The target is a CYTH domain-containing protein from Planctomycetota: MSAEIERVYLLRALPTPLPHGEVWRIDQGYLPLAPVAPYQLEGRLRRITHSDGSIEHIHTIKSGIGLVRQEIERSIDPETFAREWPRTIGRRLEKVRTRISVGDRLWEIDQFTQIPLVLAECELPSTDAPLDIPDWLAPFIVREVTEEPAFRNAELALRSGLLTGQ

The starting nanobody, numbered sequentially along the chain: EVQLQASGGGFVQPGGSLRLSCAASGSISDILIMGWFRQAPGKEREFVSAIFLEVEDGSYYADSVKGRFTISRDNSKNTVYLQMNSLRAEDTATYYCAPVESGLRADEYDYWGQGTQVTVSS

Predicted starting complex, target first:
């Protein structure tokens, strides 16, 4: 289990121009919660399609909300992914992630393809690390949403299922 | 504390129109998506329409109402509207406005509030 420290921003639109970065197509879905005393952990399946066509399959468990979250992440084989993926029906999202290096920071700009949201995320080395907002990004920020549960991807996946005709 | 109040229901003939309003007493800045839901007697509550409050072009409709209903918002008044045109008997229901998560979760706080009755009858 490792901690992930990141800040998340709601954008009014995809930045234009968007600096060059590595582009991922992400399909992800959330497994049904099962009672596990004393804790409930969120389970996620993710397929990443890279620009060269290569594919990764990842299983992640996250706990916590906000700036610091605990996670356990592992690569899984395509057969395991295919077997479990149907369990995520109604709890899926799709996004295009552009990964842009700015100094020693990595910015990830997520454009969701089924709902009209764009988020910017930046992982930090510590909870008190300074974070300068790049000039190309700043005009597009509506507000920081790091602590807002409605912007967790699990919550967005449920809403996407409802809104897109389920 | 945010309170949501749906209003504007009434009796109307088939083919008629009504405009529903959903007003918040307080701030809705922490609500990402506002939804309209309806429940007819003896039926389950169902999704009607939703709108994103902080982004452009984020309106959604159930298939049964597409082309007839239009959702809109006036952020200066903290109000969401549902314009219902070409009403049919099957649109008869109590209509509720709520954050969209209220339609997805049975185990959280339920913001259904008082609904407004729409009755379409000849």
């Amino acid at each position: 289990m490792s901690a992930e420290i990141e800040r998340v921003y709601l954008l009014r639109a995809l930045p234009t121009p968007l600096p060059h970065g590595e582009v991922w197509r992400i399909d992800q879905g959330y497994l049904p919660l099962a009672p596990v005393a004393p804790y409930q952990l969120e389970g996620r399946l993710r397929r990443i399609t890279h620009s060269d066509g290569s594919i990764e399959h990842i299983h992640t468990i996250k706990s916590g909300i906000g700036l610091v979250r605990q996670e356990i992440e592992r690569s899984i084989d395509p057969e395991t992914f295919a077997r479990e993926w149907p369990r995520t029906i109604g709890r899926r999202l799709e996004k295009v992630r552009t990964r842009i290096s700015v100094g020693d920071r990595l910015w990830e700009i997520d454009q969701f393809t089924q709902i009209p949201l764009v988020l910017a995320e930046c992982e930090l080395p510590s909870t008190d690390a300074p974070l300068d907002i790049p000039d190309w990004l700043a005009p597009f920020i509506v507000r920081e949403v790091t602590e807002e549960p409605a912007f967790r991807n699990a919550e967005l996946a449920l809403r996407s299922g409802l809104l897109t005709g389920q | 504390e945010v309170q949501l109040q749906a209003s504007g229901g009434g009796f109307v003939q088939p083919g008629g129109s009504l405009r529903l309003s959903c007003a918040a007493s307080g701030s809705i800045s922490d609500i990402l998506i506002m939804g309209w839901f309806r429940q007819a007697p003896g039926k389950e509550r169902e999704f009607v329409s939703a709108i994103f409050l902080e982004v452009e072009d984020g309106s959604y409709y159930a298939d049964s109402v597409k082309g007839r209903f239009t959702i809109s918002r006036d952020n200066s008044k903290n109000t969401v509207y549902l314009q219902m045109n070409s009403l049919r008997a099957e649109d008869t229901a109590t209509y509720y406005c709520a954050p969209v998560e209220s339609g997805l979760r049975a185990d959280e706080y339920d913001y259904w509030g008082q609904g407004t009755q729409v009755t379409v009858s000849s």

All structures and binding changes described here are computed predictions, not laboratory measurements.

## Candidate 1: Arg105Leu

Arg105, in the binder's CDR3, has no steady contact with the target. Replacing it with leucine is predicted to impair binding severely, and the starting design stays. No reliable pose emerges. The contacts do not explain this, though arginine may support the loop's shape or contribute a useful charge.

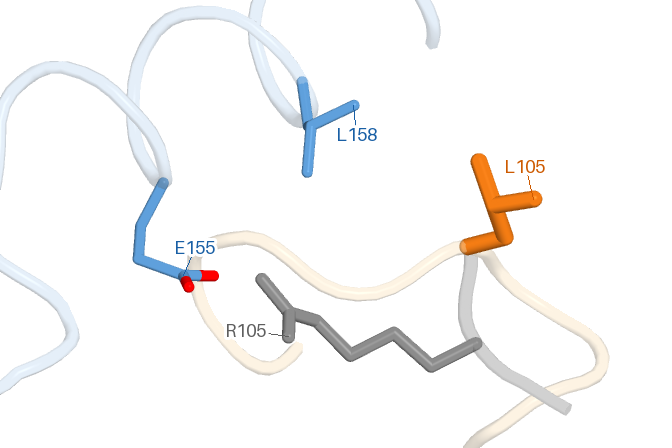
Arg105Leu overlaid on the earlier pose near target Glu155 and Leu158, with the old side chain gray, the new one orange and target residues blue. These views use one predicted model apiece and draw its polar contacts as dashes; some don't hold up in repeat predictions, and the text doesn't count them.

## Candidate 2: Gly103Val

Gly103, also in CDR3, makes no consistent target contact. With valine here, predicted affinity rises, and this becomes the best design so far. Valine makes no lasting contact either, so any benefit is probably indirect. Its branched side chain may restrict the backbone beside binder Leu104, which rests on target Leu162.

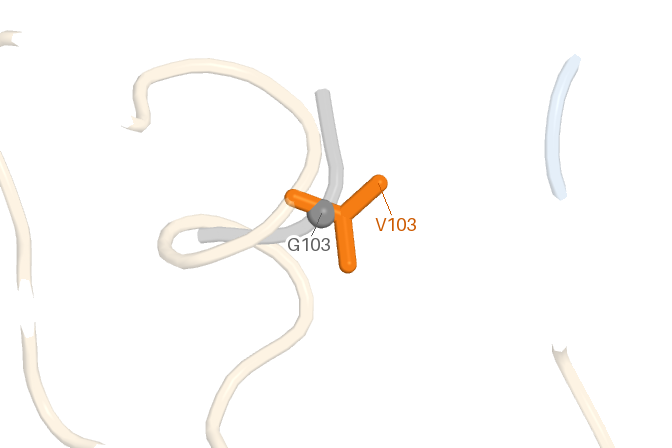
Gly103Val, with no target residue close enough to draw.

## Candidate 3: Gly58Ala

In CDR2, Gly58 only grazes target Pro116. Changing it to alanine sharply lowers predicted affinity, and glycine is kept. The model cannot place this candidate with confidence. Perhaps the loop needs a backbone conformation that favors glycine, or has no room for a methyl group.

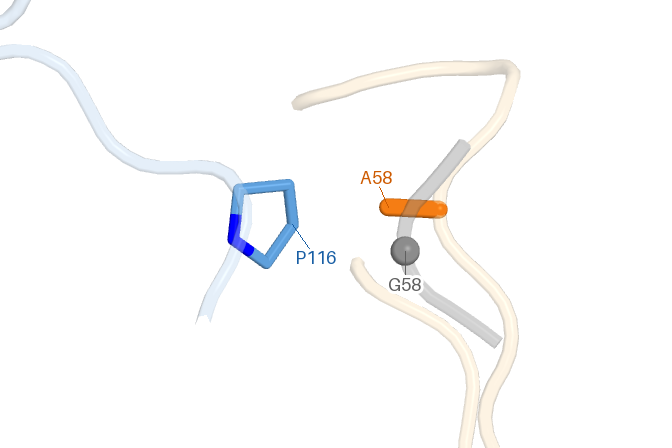
Gly58Ala beside target Pro116.

## Candidate 4: Glu54Asp

Glu54 in CDR2 forms a salt bridge with Arg143, on a target strand. Aspartate in its place is predicted to impair binding greatly, so the substitution is dropped. The pose becomes uncertain. Aspartate keeps the charge but holds it closer to the backbone, where it may fall short of Arg143 or disturb the loop.

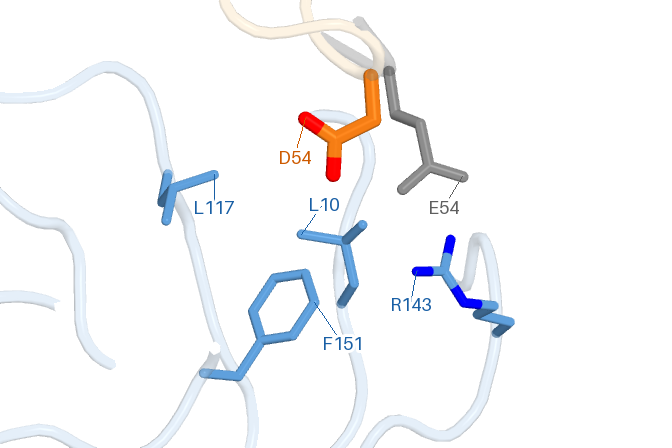
Glu54Asp overlaid on the earlier pose, with target Leu10, Leu117, Arg143 and Phe151.

## Candidate 5: Ile33Asn

Ile33 in CDR1 lies against Arg159, on a target helix. Predicted affinity falls steeply with asparagine, and isoleucine stays. No dependable binding geometry is found. A short, neutral amide plausibly gives up isoleucine's packing without offering a charge to pair with the arginine.

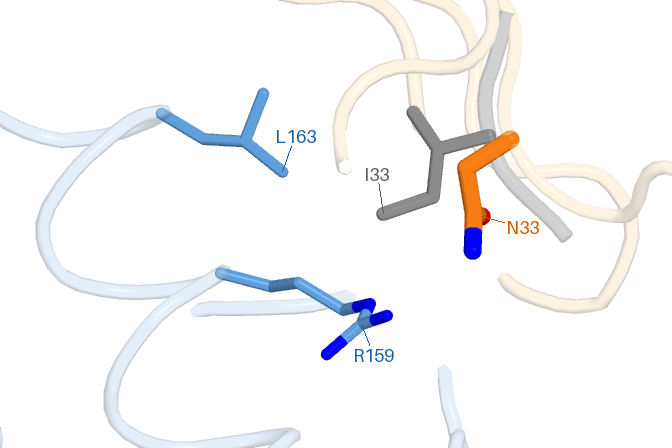
Ile33Asn overlaid on the earlier pose, near target Arg159 and Leu163.

## Candidate 6: Ile33Glu, Glu54His and Asp57Gly

This candidate changes Ile33 in CDR1, which packs against target Arg159, and two CDR2 residues: Glu54, paired with target Arg143, and Asp57, which brushes target Pro116. Together the substitutions are predicted to improve binding greatly, and all three enter the best design so far.

Glu33 now forms a salt bridge with Arg159. His54 gives up the bridge to Arg143 and lightly touches target Val142, while Gly57 still brushes Pro116. Elsewhere, binder Phe52 loses target Leu163, binder Val55 leaves Pro116, and binder Tyr60 loses its hydrogen bond to the backbone of target Gln114. The new charge pair is an appealing explanation, but the gain cannot be assigned to any one substitution. The Arg143 bridge is evidently dispensable in this combination.

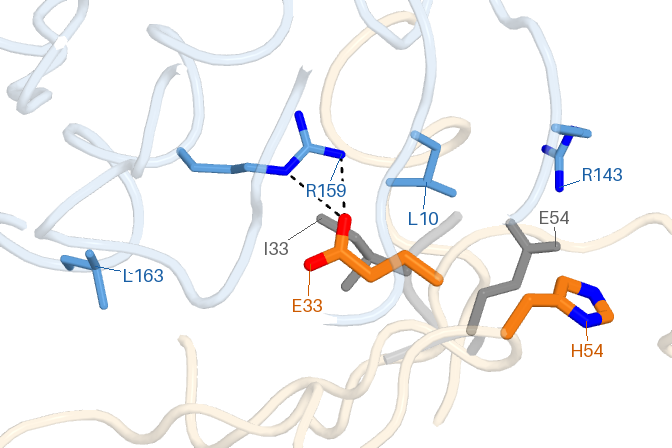
Ile33Glu and Glu54His, with target Leu10, Arg143, Arg159 and Leu163.

## Candidate 7: Arg105Lys

Arg105 in CDR3, still without a steady target partner, becomes lysine. Predicted affinity drops markedly, so arginine remains. Lysine finds no partner either, and the binder loses the packing of Phe47 on target Leu162 and of Leu104 on target Leu158. Positive charge alone seems insufficient. Since leucine also fares poorly here, arginine's guanidinium group may help organize the binder's own surface.

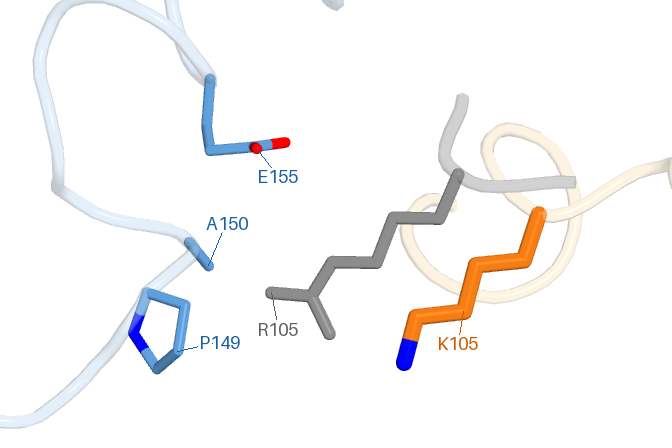
Arg105Lys near target Pro149, Ala150 and Glu155.

## Candidate 8: Phe52Tyr

Phe52 in CDR2 sits against target Ile115, Pro116, Leu117 and Arg159. Tyrosine is predicted to impair binding heavily and is not carried forward. The complex has no trustworthy pose. The added hydroxyl may crowd this largely nonpolar patch or be buried without a hydrogen-bond partner.

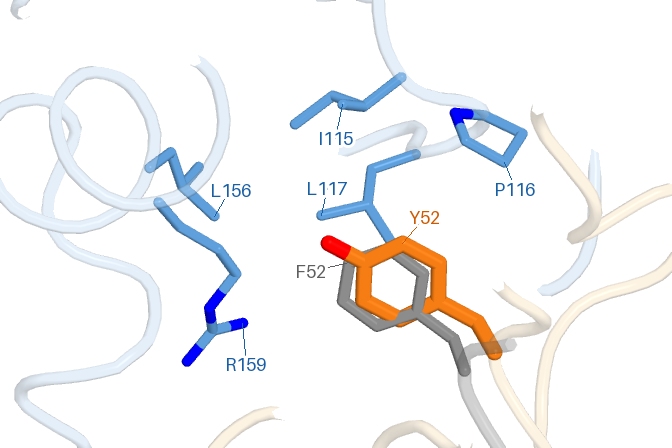
Phe52Tyr among target Ile115, Pro116, Leu117, Leu156 and Arg159.

## Candidate 9: Phe52Glu

The same ring, lying between the target's Ile115 to Leu117 stretch and Arg159, is replaced by glutamate. A large fall in predicted affinity leaves Phe52 in place. The binder's position is again unresolved. Although Arg159 is nearby, putting a carboxylate against hydrophobic residues probably costs more than a charge pair could return.

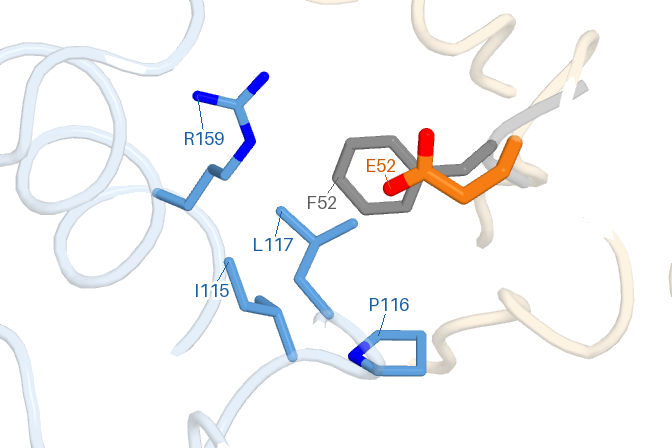
Phe52Glu overlaid on the earlier pose, with target Ile115, Pro116, Leu117 and Arg159.

## Candidate 10: Glu33Val

Glu33 in CDR1 holds the salt bridge to target Arg159. With valine instead, predicted affinity falls a long way, and glutamate is retained. Val33 packs on target Leu163. Binder Leu32 regains target Leu117, Phe52 regains Leu163, and Tyr60 recovers its hydrogen bond to the Gln114 backbone. These contacts apparently cannot make up for the lost charge pair, which suggests that Glu33 is an important part of the earlier combination.

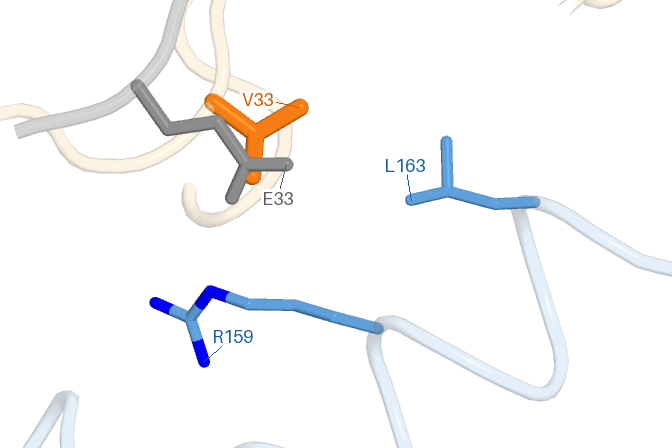
Glu33Val beside target Arg159 and Leu163.

## Candidate 11: Phe52Val

Valine takes the place of Phe52, the CDR2 residue covering target Ile115, Pro116, Leu117 and Arg159. The substitution is predicted to impair binding substantially and is set aside. No convincing pose results. Valine is nonpolar but probably too small to span the patch. Taken with tyrosine and glutamate, this points to a need for both phenylalanine's size and its lack of polar groups.

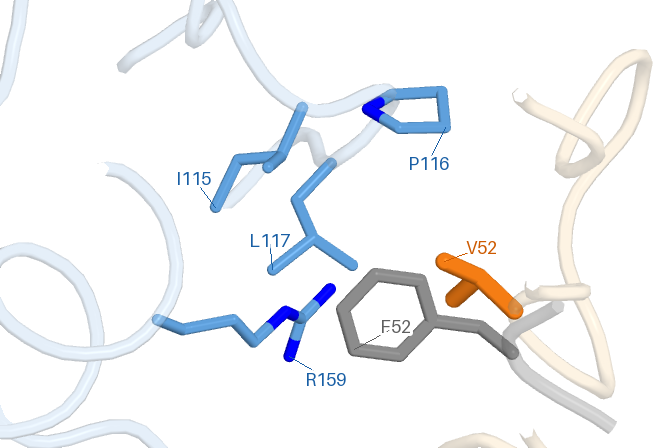
Phe52Val with target Ile115, Pro116, Leu117 and Arg159.

## Candidate 12: Leu104Trp

Leu104 in CDR3 nestles against the target's helical residues Leu158, Arg159 and Leu162. Tryptophan brings a steep drop in predicted affinity, so leucine stays. The model does not settle on a pose. The broad, rigid indole may be too bulky for a surface that accommodates leucine.

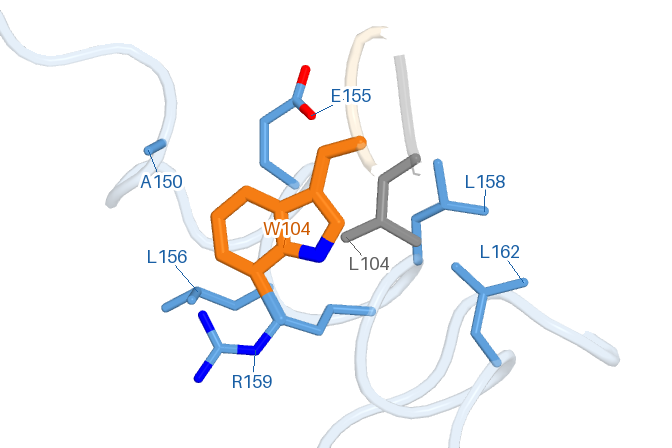
Leu104Trp near target Glu155, Leu158, Arg159 and Leu162.

## Candidate 13: Leu104Arg

Here Leu104, with its contacts to target Leu158, Arg159 and Leu162, becomes arginine. Binding is predicted to be much weaker, and the best design so far is unchanged. The placement is unreliable. Arginine would bring a positive charge next to Arg159 and cover the two leucines less well, both plausible penalties.

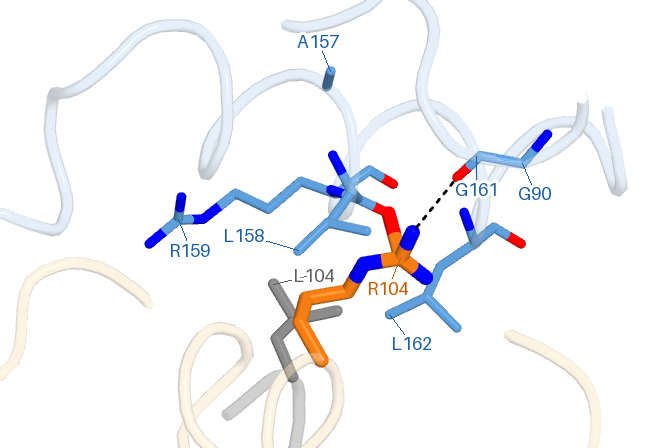
Leu104Arg near target Leu158, Arg159 and Leu162.

## Candidate 14: Leu32Thr, Glu33Leu and Arg105Phe

In CDR1, Leu32 packs against target Phe151 and Glu33 pairs with target Arg159, while Arg105 in CDR3 has no regular contact. Changing them to threonine, leucine and phenylalanine, respectively, is predicted to impair binding severely, and none is kept. There is no credible pose. Replacing Glu33 or Arg105 alone is already costly in other candidates, so the result says little about Thr32.

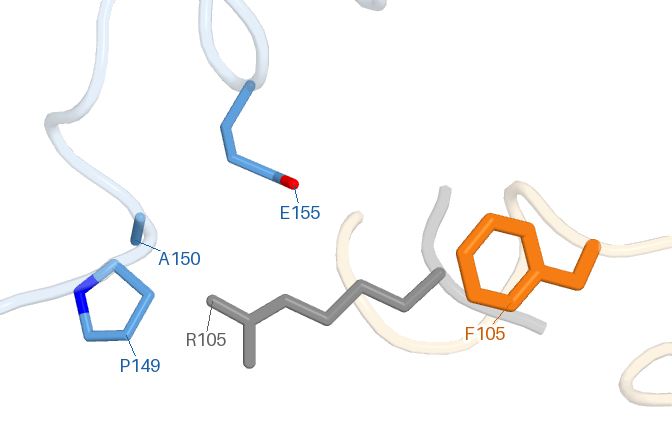
Arg105Phe overlaid on the earlier pose, near target Pro149, Ala150 and Glu155.

## Candidate 15: Ser59Val

Ser59 in CDR2 makes only glancing contact with target Pro116. Predicted affinity falls sharply with valine, and serine remains. The model gives no firm arrangement of the two proteins. So slight a contact hardly explains the loss, but a branched side chain might distort the backbone next to binder Tyr60.

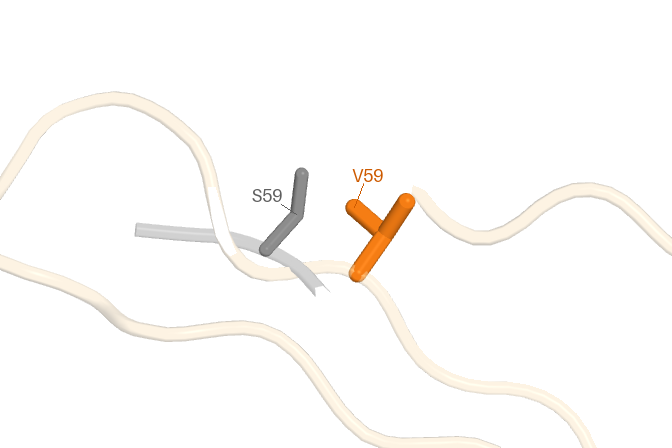
Ser59Val, with no target residue near enough to show.

## Candidate 16: His54Ile, Gly58Thr and Leu104Gly

His54 and Gly58 in CDR2 lightly touch target Val142 and Pro116, respectively, and Leu104 in CDR3 lies on target Leu158, Arg159 and Leu162. Their replacement by isoleucine, threonine and glycine lowers predicted affinity greatly, and all three are discarded. The pose is left in doubt. Stripping away the leucine side chain and adding bulk at position 58 are both likely costs, but their effects cannot be separated from that of Ile54.

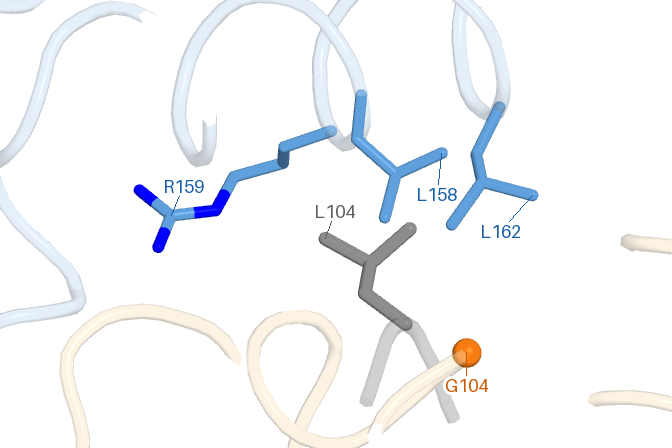
Leu104Gly with target Leu158, Arg159 and Leu162.

## Candidate 17: Gly57Asn

Gly57 in CDR2 skims target Pro116. Asparagine is predicted to improve binding, making this the best design so far. Asn57 touches Pro116 just as lightly, so the contacts do not account for the gain. Asparagine often suits turns, and it may steady the loop without restoring the original aspartate's negative charge.

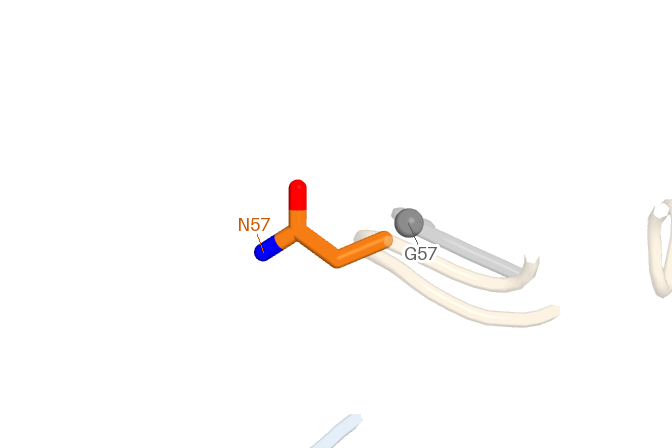
Gly57Asn, with no target residue within drawing range.

## Candidate 18: Glu56Gly

Glu56 in CDR2 packs against Arg12, in a target loop, and the two share a backbone-to-backbone hydrogen bond. Glycine causes a large fall in predicted affinity and is not adopted. Gly56 holds no steady contact, the binder shifts, and its Leu104 loses contact with target Arg159. Glycine could in principle make the same hydrogen bond, so the side chain probably helps by packing on Arg12 and keeping the backbone in position.

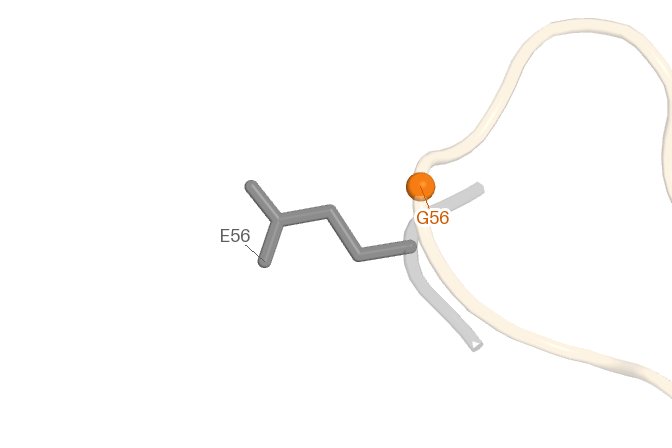
Glu56Gly, with the old binder overlaid on the new pose and no target residue close enough to draw.

## The final design

The best design overall is candidate 17: EVQLQASGGGFVQPGGSLRLSCAASGSISDILEMGWFRQAPGKEREFVSAIFLHVENGSYYADSVKGRFTISRDNSKNTVYLQMNSLRAEDTATYYCAPVESVLRADEYDYWGQGTQVTVSS

It differs from the start by Ile33Glu, Glu54His, Asp57Asn and Gly103Val. It is predicted to bind far better than the starting nanobody, and its interface is modelled with confidence.

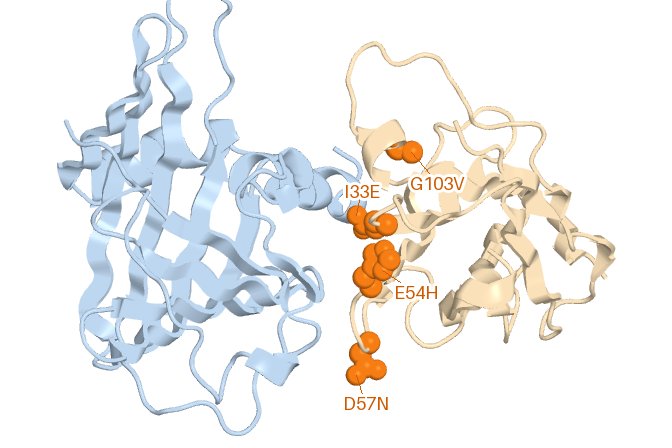
The whole final complex, with the target pale blue, the binder pale orange and side chains that differ from the start as orange spheres.

## What this target wants from a binder

The predictions favor hydrophobic packing around a well-placed charge pair. Binder position 33 does best with glutamate, which forms a salt bridge to target Arg159. Position 52 favors phenylalanine against target Ile115, Pro116 and Leu117, and position 104 favors leucine against target Leu158, Arg159 and Leu162. At position 56, glutamate packs on target Arg12 while their backbones share a hydrogen bond.

Other binder residues complete the nonpolar surface: Leu32 on target Phe151, framework Phe47 on Leu162 and Leu163, and framework Tyr60 on Ile115, Pro116 and Leu163. None of them is changed alone, so their preferences remain open.

Residues with little or no contact also matter, possibly through loop shape. The predictions favor Asn57 and Val103, along with the original Gly58, Ser59 and Arg105. They argue against shrinking Phe52 or making it polar, putting a bulky ring or positive charge at 104, trading Glu33 for valine, and removing the side chain at 56. Even conservative swaps such as Glu54Asp and Arg105Lys carry large predicted costs on this target.